Designing an antibody Fv against bacterial thioredoxin

The binder covers a surface of bacterial thioredoxin where loops meet helices and a strand, with nonpolar side chains lying among lysines and acidic residues. Every structure and verdict here reflects a computed view of the interface, not a laboratory measurement.

Target sequence: MSVSENKNINKDPNLTSKTLTTDLKSNKAINNKKQEKLPKLIDLGADKCIPCKMMKPILEELKASYAGKLDVEIIDVWENPKEGDKYGISIIPTQIFFDPEGKEFYRHEGFMSKEDILNTFKQKGMKLD

Starting Fv: VH: EVQLVESGGGLVQPGGSLRLSCAASGFTYDDYWAHWVRQAPGKGLEWVASIDTDDGDTYYADSVKGRFTISADTSKNTAYLQMNSLRAEDTAVYYCAREDHDYPGFGSMAYWGQGTLVTVSS VL: DIQMTQSPSSLSASVGDRVTITCRASQSTETAAAWYQQKPGKAPKLLIYSNKYLASGVPSRFSGSRSGTDFTLTISSLQPEDFATYYCQQYAINKPDDTTFGQGTKVEIK

Structure prediction before any mutation:
């Protein structure tokens, strides 16, 4: 989960009293469950950029294979022009690596293989298997 | 070996038209952008137009929008620059250029042709 | 629209000198720079792409860097064959049609 913000997916506009929890009538231990924090990978790129095109299948595979273990976000900076400035990049593709506390610990410019991505997390002490 | 060879330059009167060609060899245009960059005599480089040959999307400098059209014919491995409504200030050497796949990103131009001179004069 | 102001417009230096050429972007945005060398009667030659990466076959005395809106080309020890005009080029990663060249710097050897 999440360096990324959890938006209210449930469409419940009332947040204050955890009013969603009234539907979870079993309010005991399950009300105290916390979302697990996940390491996060952000790839900033664009569909027309050749090494970004090469990254796309890798990122989609990681997103599917490591659901619940790794948060993968793919950002197109041509469709979202301010995202590059927000993350302080000037080269695409760029991969930015976050620990479960949301702290960036590494970034890489250009094409990056699936193996190198996974090893980067492993070398920082994160077991994704 | 990657090579780009421009042709089609020459002398033309103001208001006239020319079509430049950029014949490519050593690669195919189906996975590359083609770019045109010009240089007026004694002046610097000016980007003119680019095309993504994969989907046909085109991009133009403000100075040439509405007058110039970039295109590519992948079956002939050739990019084109159709120049209409030519003006004296369009006088320049016109280069075609291409990026390198080993270099990440959009915009840098690793391969250049020799250039073709366009002179717009009465 | 991003403008690139290249400086100096010309310089003279001796063989062995360290030479620095600067381009300044008008905005602090998602831009990258490339650097080109051009000799009279020849097409430009790519030296540096994406701010700092050396193009294939380019001597290691050439380097590039970025600090904020300033993009720099450095020749660590000028050689006689480095007499040429140098151009920066910016390209914005968030705008496909936003690329411009600097005005050029003519490097003359004393």
């Amino acid at each position: 989960m999440s360096v990324s913000e959890n938006k209210n997916i449930n469409k419940d506009p009332n947040l204050t009293s955890k009013t969603l929890t009234t539907d979870l009538k079993s309010n005991k231990a399950i009300n105290n469950k916390k979302q697990e924090k996940l390491p996060k990978l952000i790839d900033l790129g664009a569909d027309k950029c050749i090494p970004c095109k090469m990254m796309k299948p890798i990122l989609e595979e990681l997103k599917a294979s490591y659901a619940g273990k790794l948060d993968v976000e793919i950002i197109d900076v041509w469709e979202n022009p301010k995202e590059g400035d927000k993350y302080g990049i000037s080269i695409i593709p760029t991969q930015i690596f976050f620990d479960p506390e949301g702290k960036e610990f590494y970034r890489h410019e250009g094409f990056m293989s699936k193996e190198d991505i996974l090893n980067t997390f492993k070398q920082k002490g994160m077991k994704l298997d | 070996e990657v090579q780009l060879v421009e042709s089609g330059g020459g002398l033309v009167q103001p208001g006239g038209s020319l079509r430049l060609s950029c014949a490519a060899s050593g690669f195919t245009y189906d996975d590359y952008w083609a770019h045109w960059v010009r240089q007026a005599p004694g002046k610097g480089l000016e980007w003119v137009a680019s095309i993504d040959t994969d989907d046909g999307d085109t991009y133009y400098a403000d100075s040439v929008k509405g007058r110039f059209t970039i295109s590519a014919d992948t079956s002939k491995n050739t990019a084109y620059l159709q120049m209409n409504s030519l003006r004296a200030e369009d006088t320049a050497v016109y280069y075609c250029a291409r990026e390198d796949h080993d270099y990440p990103g959009f915009g840098s131009m690793a391969y250049w042709g020799q250039g073709t001179l366009v002179t717009v004069s009465s | 629209d991003i403008q690139m102001t290249q400086s100096p417009s010309s310089l003279s230096a001796s063989v062995g000198d360290r030479v620095t050429i600067t381009c300044r972007a008008s905005q602090s945005t998602e831009t990258a720079a490339a650097w080109y060398q051009q000799k009279p009667g020849k097409a430009p030659k790519l030296l540096i792409y994406s701010n700092k990466y050396l193009a294939s076959g380019v001597p290691s005395r050439f380097s590039g860097s970025r600090s904020g809106t300033d993009f720099t080309l450095t020749i660590s020890s000028l050689q006689p064959e480095d007499f040429a005009t140098y151009y920066c080029q910016q390209y914005a990663i968030n705008k496909p049609d936003d690329t411009t060249f600097g005005q050029g710097t003519k490097v003359e050897i004393k």

Numbering is sequential along each chain and follows no antibody scheme. At the start, the heavy chain meets target K48, I50, K53 and W78, while the light chain covers target V77, W78, G84, D85, I89 to I92 and E109.

1. Does heavy-chain P104R disrupt the binder's association with the target? Prediction: No, association is essentially unaffected. In CDR-H3, the proline grazes target I92 and G110, and the arginine only brushes target E109 and G110, forming no salt bridge. Heavy-chain F106 gains contact with target C49, while heavy-chain H101 loses target I50. The starting design remains the running best.

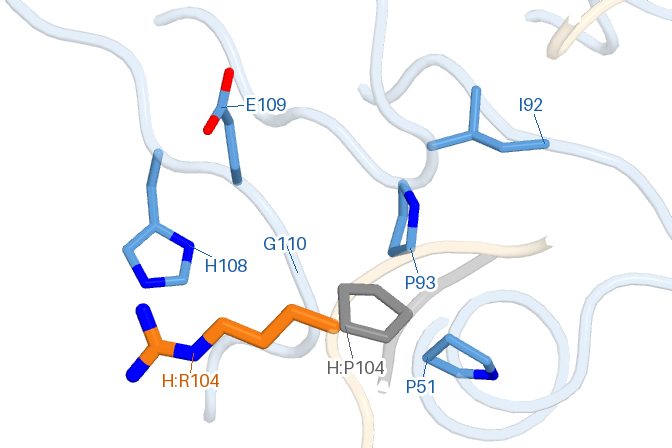
Heavy-chain P104R, with the old side chain gray, the new one orange and target residues, including I92, E109 and G110, blue. Throughout, dashed lines are the polar contacts of just the one model drawn; the text follows the consensus of the predictions, so the two can differ.

2. Is light-chain N51T+N94F enhancing, neutral or detrimental for affinity? Prediction: Detrimental. Beforehand, light-chain N51 in CDR-L2 skims target S90 and I91, and light-chain N94 in CDR-L3 rests against target V77. The mutant cannot be placed reliably on the target, so contacts cannot explain the loss. Neither change is kept.

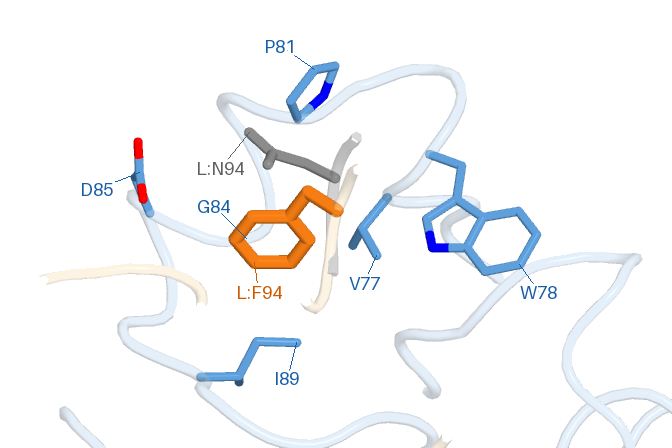
Light-chain N94F beside target V77, W78 and P81.

3. Should heavy-chain D52Y go into the affinity-maturation round? Prediction: Yes; it seems to boost binding. The CDR-H2 aspartate forms a salt bridge with target K48, whereas tyrosine lies against target K48 and I50 and hydrogen-bonds to K53. Heavy-chain D31 also gains a salt bridge to target K53, heavy-chain Y59 a hydrogen bond to target K48, and heavy-chain F106 contact with target C49. With other aspartates nearby, a ring that covers nonpolar surface is probably worth more than another charge. This mutant becomes the running best.

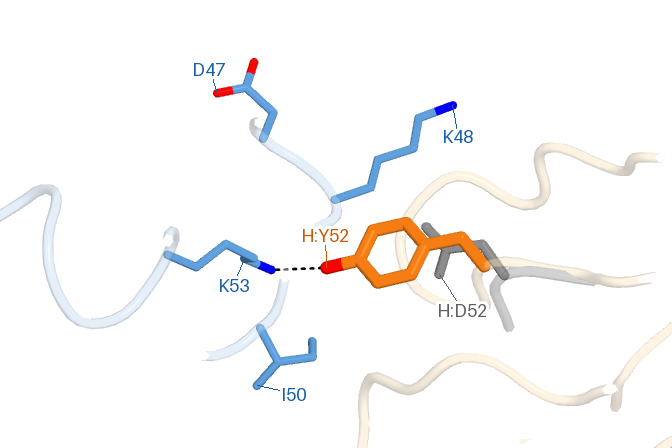
Heavy-chain D52Y with target K48, I50 and K53.

4. Does light-chain E30L+A32S disrupt association? Prediction: No, association is promoted. In the running best, light-chain E30 of CDR-L1 sits near the like charge of target D85. Leucine instead settles against target G84 and D85. Light-chain A32 hardly reaches target S90, but serine hydrogen-bonds to its backbone, and light-chain K52 recovers a salt bridge with target E109. Relief of repulsion and the added bonds may both help, though their shares are unknown. Both changes are carried forward.

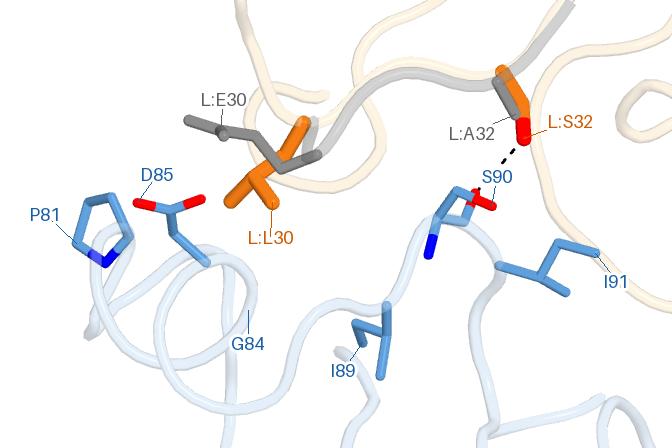
Light-chain E30L+A32S with target G84, D85 and S90.

5. How does heavy-chain F106Y rate for affinity: enhancing, neutral or detrimental? Prediction: Neutral. This CDR-H3 phenylalanine lies against target W78 and I92. Tyrosine keeps those contacts and adds target C49, but its hydroxyl finds no hydrogen-bond partner on the target. The running best is unchanged.

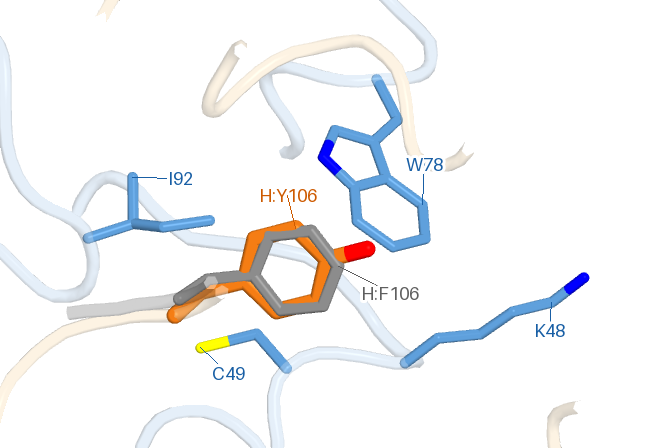
Heavy-chain F106Y among target C49, W78 and I92.

6. Does heavy-chain Y103D+P104R belong in the maturation round? Prediction: Yes; it appears to strengthen binding. In CDR-H3, the tyrosine only skims target P51, while the aspartate lies against target F111 and makes a backbone-to-backbone hydrogen bond with it. Arginine presses on target G110, which proline merely grazes. Light-chain T29 gains contact with target D85, although heavy-chain G105 loses its backbone bond to target I92. Heavy-chain P104R alone is neutral in the starting design, so the gain may come from the aspartate or from the pair reshaping the loop. Both join the running best.

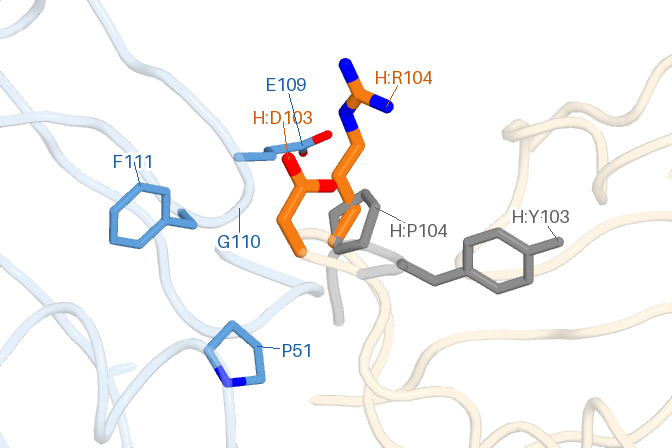
Heavy-chain Y103D+P104R with target P51, E109, G110 and F111.

7. Does heavy-chain R104S + light-chain N94Y disrupt association? Prediction: Yes, association is severely disrupted. Serine makes only glancing contact with target P51 and G110, giving up the arginine's packing. Tyrosine leaves target V77, the asparagine's partner, for target W78 and P81. Either change could be responsible, and both are dropped.

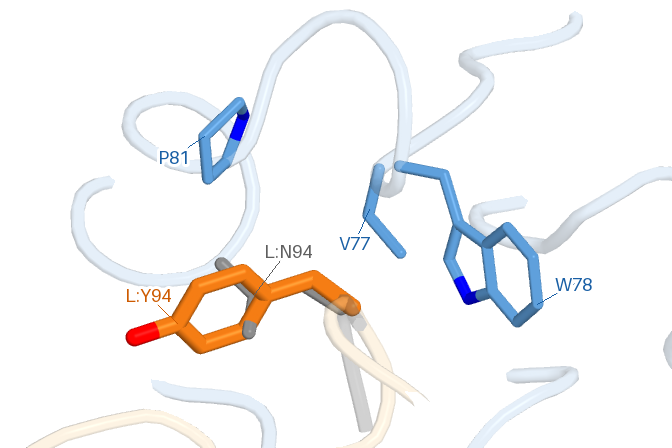
Light-chain N94Y near target V77, W78 and P81.

8. Is heavy-chain R104D + light-chain N94I enhancing, neutral or detrimental? Prediction: Strongly detrimental. Isoleucine retains contact with target V77, but aspartate loses target G110 and just brushes P51. Also gone are the salt bridge from heavy-chain D54 to target K53, the backbone bond from heavy-chain D103 to target F111, and the contact of light-chain T29 with target D85. Adjacent acids may unsettle CDR-H3, or the branched isoleucine may fit CDR-L3 poorly. The running best stands.

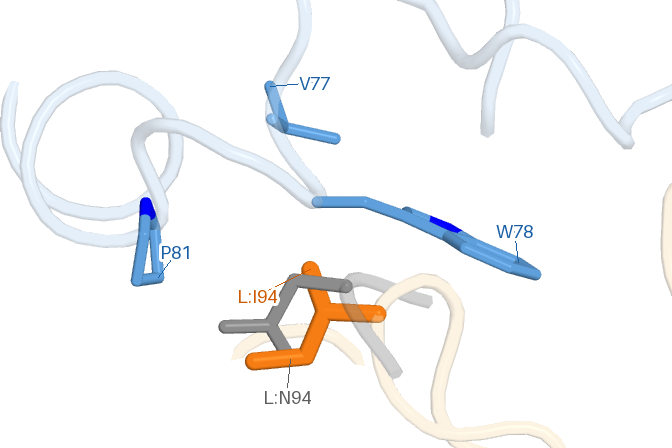
Light-chain N94I near target V77, W78 and P81.

9. Should heavy-chain D55Y go into the maturation round? Prediction: No; it seems to undermine binding. This CDR-H2 change trades a salt bridge with target K48 for simple packing against that lysine. Unlike heavy-chain Y52, this tyrosine adds no hydrogen bond, so the lost charge pairing probably goes uncompensated. The aspartate stays.

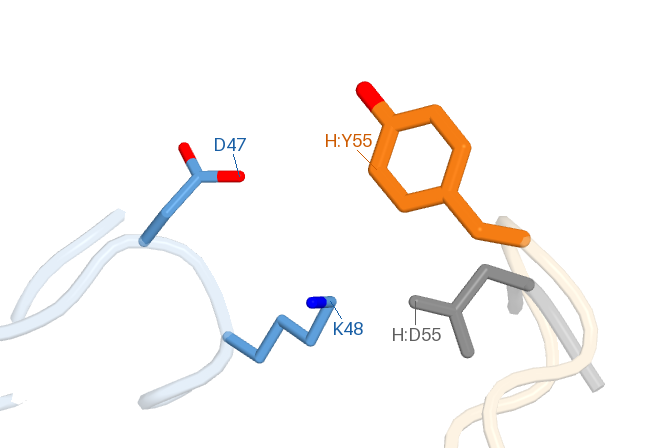
Heavy-chain D55Y beside target D47 and K48.

10. Does light-chain N94Q disrupt association? Prediction: Yes, association is weakened. Glutamine keeps the amide but is a carbon longer, and it meets target P81 instead of V77. Light-chain T29 also loses contact with target D85. Side-chain length appears to matter here, and the asparagine is retained.

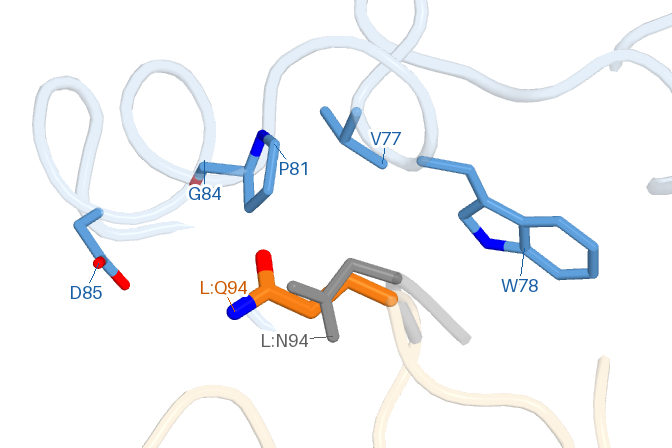
Light-chain N94Q with target V77, P81 and D85.

11. How does light-chain N94L rate: enhancing, neutral or detrimental? Prediction: Strongly detrimental. Leucine keeps contact with target V77 and adds P81, while light-chain T29 again parts from target D85. These contacts do not explain so large a loss. Leucine resembles asparagine in shape, so the polar amide may matter, perhaps in supporting the loop. The change is discarded.

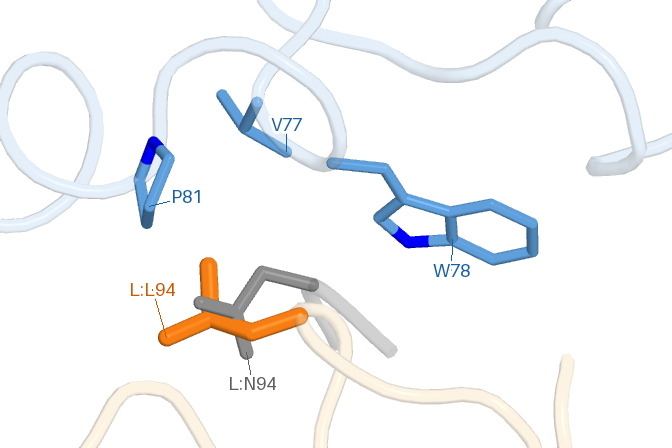
Light-chain N94L with target V77, W78 and P81.

12. Does light-chain L30S belong in the maturation round? Prediction: Optional; binding seems unaffected. Serine still touches target G84 and replaces leucine's packing against target D85 with hydrogen bonds. Heavy-chain G105 regains its backbone bond to target I92, while light-chain T29 loses target D85. Since such different side chains fare alike, the absence of negative charge may be what counts. The running best keeps leucine.

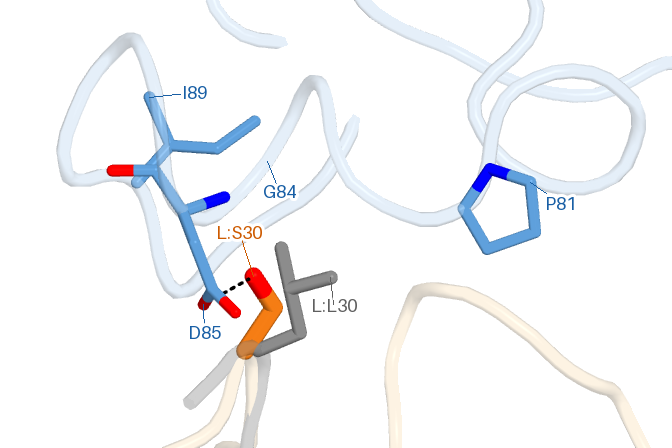
Light-chain L30S beside target G84, D85 and I89.

13. Does light-chain I93M disrupt association? Prediction: Yes, association is disrupted. The CDR-L3 isoleucine nestles against target I89, S90, I91 and I92. Methionine preserves the backbone hydrogen bond to target W78 but loses I89, and neighbouring light-chain N94 slips off target V77. The stiffer, branched isoleucine probably fits this surface more closely, and it stays.

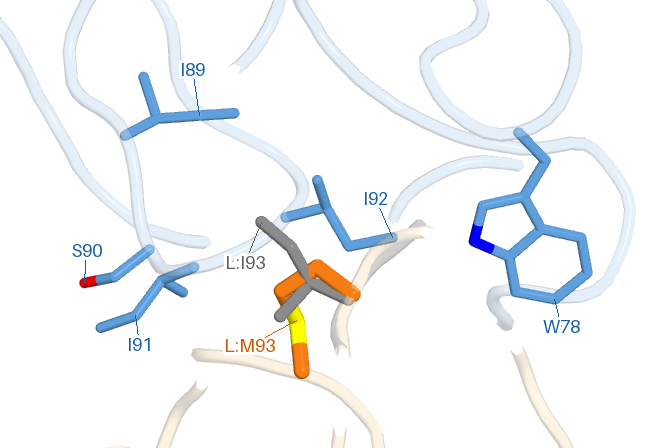
Light-chain I93M with target W78 and I89 to I92.

14. Is heavy-chain R104N enhancing, neutral or detrimental? Prediction: Neutral. Asparagine leans on target I92 where arginine meets target G110, and heavy-chain D103 loses its backbone bond to target F111. The new packing may offset these losses, and a positive charge seems dispensable here. The running best retains arginine.

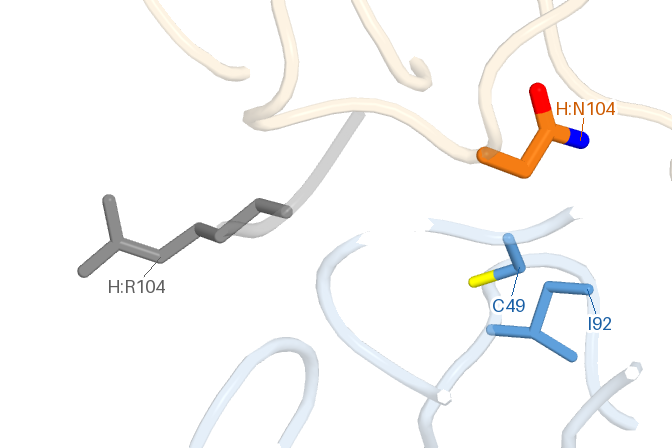
Heavy-chain R104N near target C49 and I92, with the old binder laid onto the new pose.

15. Should heavy-chain F106Y, made in the current running best, go into the maturation round? Prediction: Yes; it seems to boost binding. Tyrosine keeps the ring's contacts with target C49 and I92 but gives up W78. New packing appears elsewhere: heavy-chain D31 with target I50, heavy-chain D57 with target K48, and heavy-chain R104 with target E109. The tyrosine's own contacts do not explain the gain. The same change is neutral in mutant 5, so its benefit probably depends on the intervening CDR-H3 changes. It is carried forward.

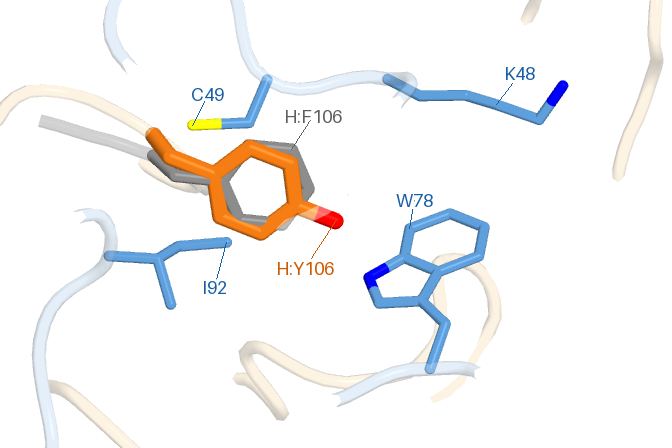
Heavy-chain F106Y with target K48, C49, W78 and I92.

The best design overall is mutant 15, carrying heavy-chain D52Y+Y103D+P104R+F106Y and light-chain E30L+A32S. It is predicted to be far better than the start, with a confidently modelled interface.

Final Fv: VH: EVQLVESGGGLVQPGGSLRLSCAASGFTYDDYWAHWVRQAPGKGLEWVASIYTDDGDTYYADSVKGRFTISADTSKNTAYLQMNSLRAEDTAVYYCAREDHDDRGYGSMAYWGQGTLVTVSS VL: DIQMTQSPSSLSASVGDRVTITCRASQSTLTSAAWYQQKPGKAPKLLIYSNKYLASGVPSRFSGSRSGTDFTLTISSLQPEDFATYYCQQYAINKPDDTTFGQGTKVEIK

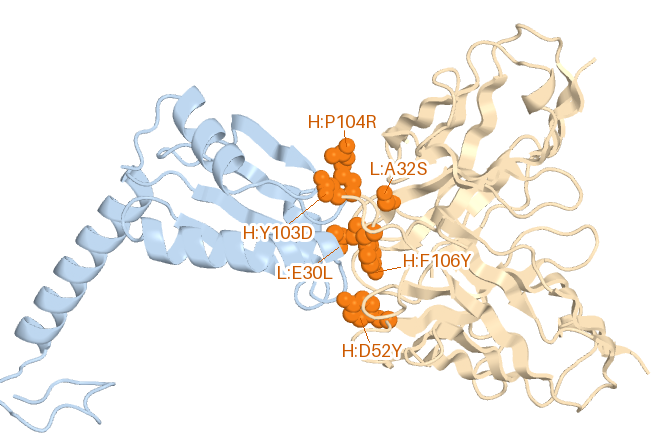
The whole final complex, with the target pale blue, the binder pale orange and side chains that differ from the start as orange spheres.

What does this target want from a binder? Around target K48 and K53, the predictions favor a ring of acids, heavy-chain D31, D54, D55 and D57, together with aromatic packing from heavy-chain W33 and Y52. In CDR-H3, they favor heavy-chain D103 against target F111, arginine or asparagine at heavy-chain 104 and, alongside that aspartate and arginine, heavy-chain Y106 over target C49 and I92.

On the light-chain side, they favor an uncharged leucine or serine at position 30 near target D85, accompanied by serine at 32 bonding to target S90. They also favor keeping the branched light-chain I93 against target I89 to I92 and the short, polar light-chain N94 by target V77.

The predictions argue against trading heavy-chain D55 for tyrosine or light-chain I93 for methionine, and probably against an acid facing target D85. Serine and aspartate at heavy-chain 104 are uncertain, since they appear only with changes at light-chain N94. Replacing that asparagine is the clearest thing to avoid, as every mutant that does so is predicted to bind less well.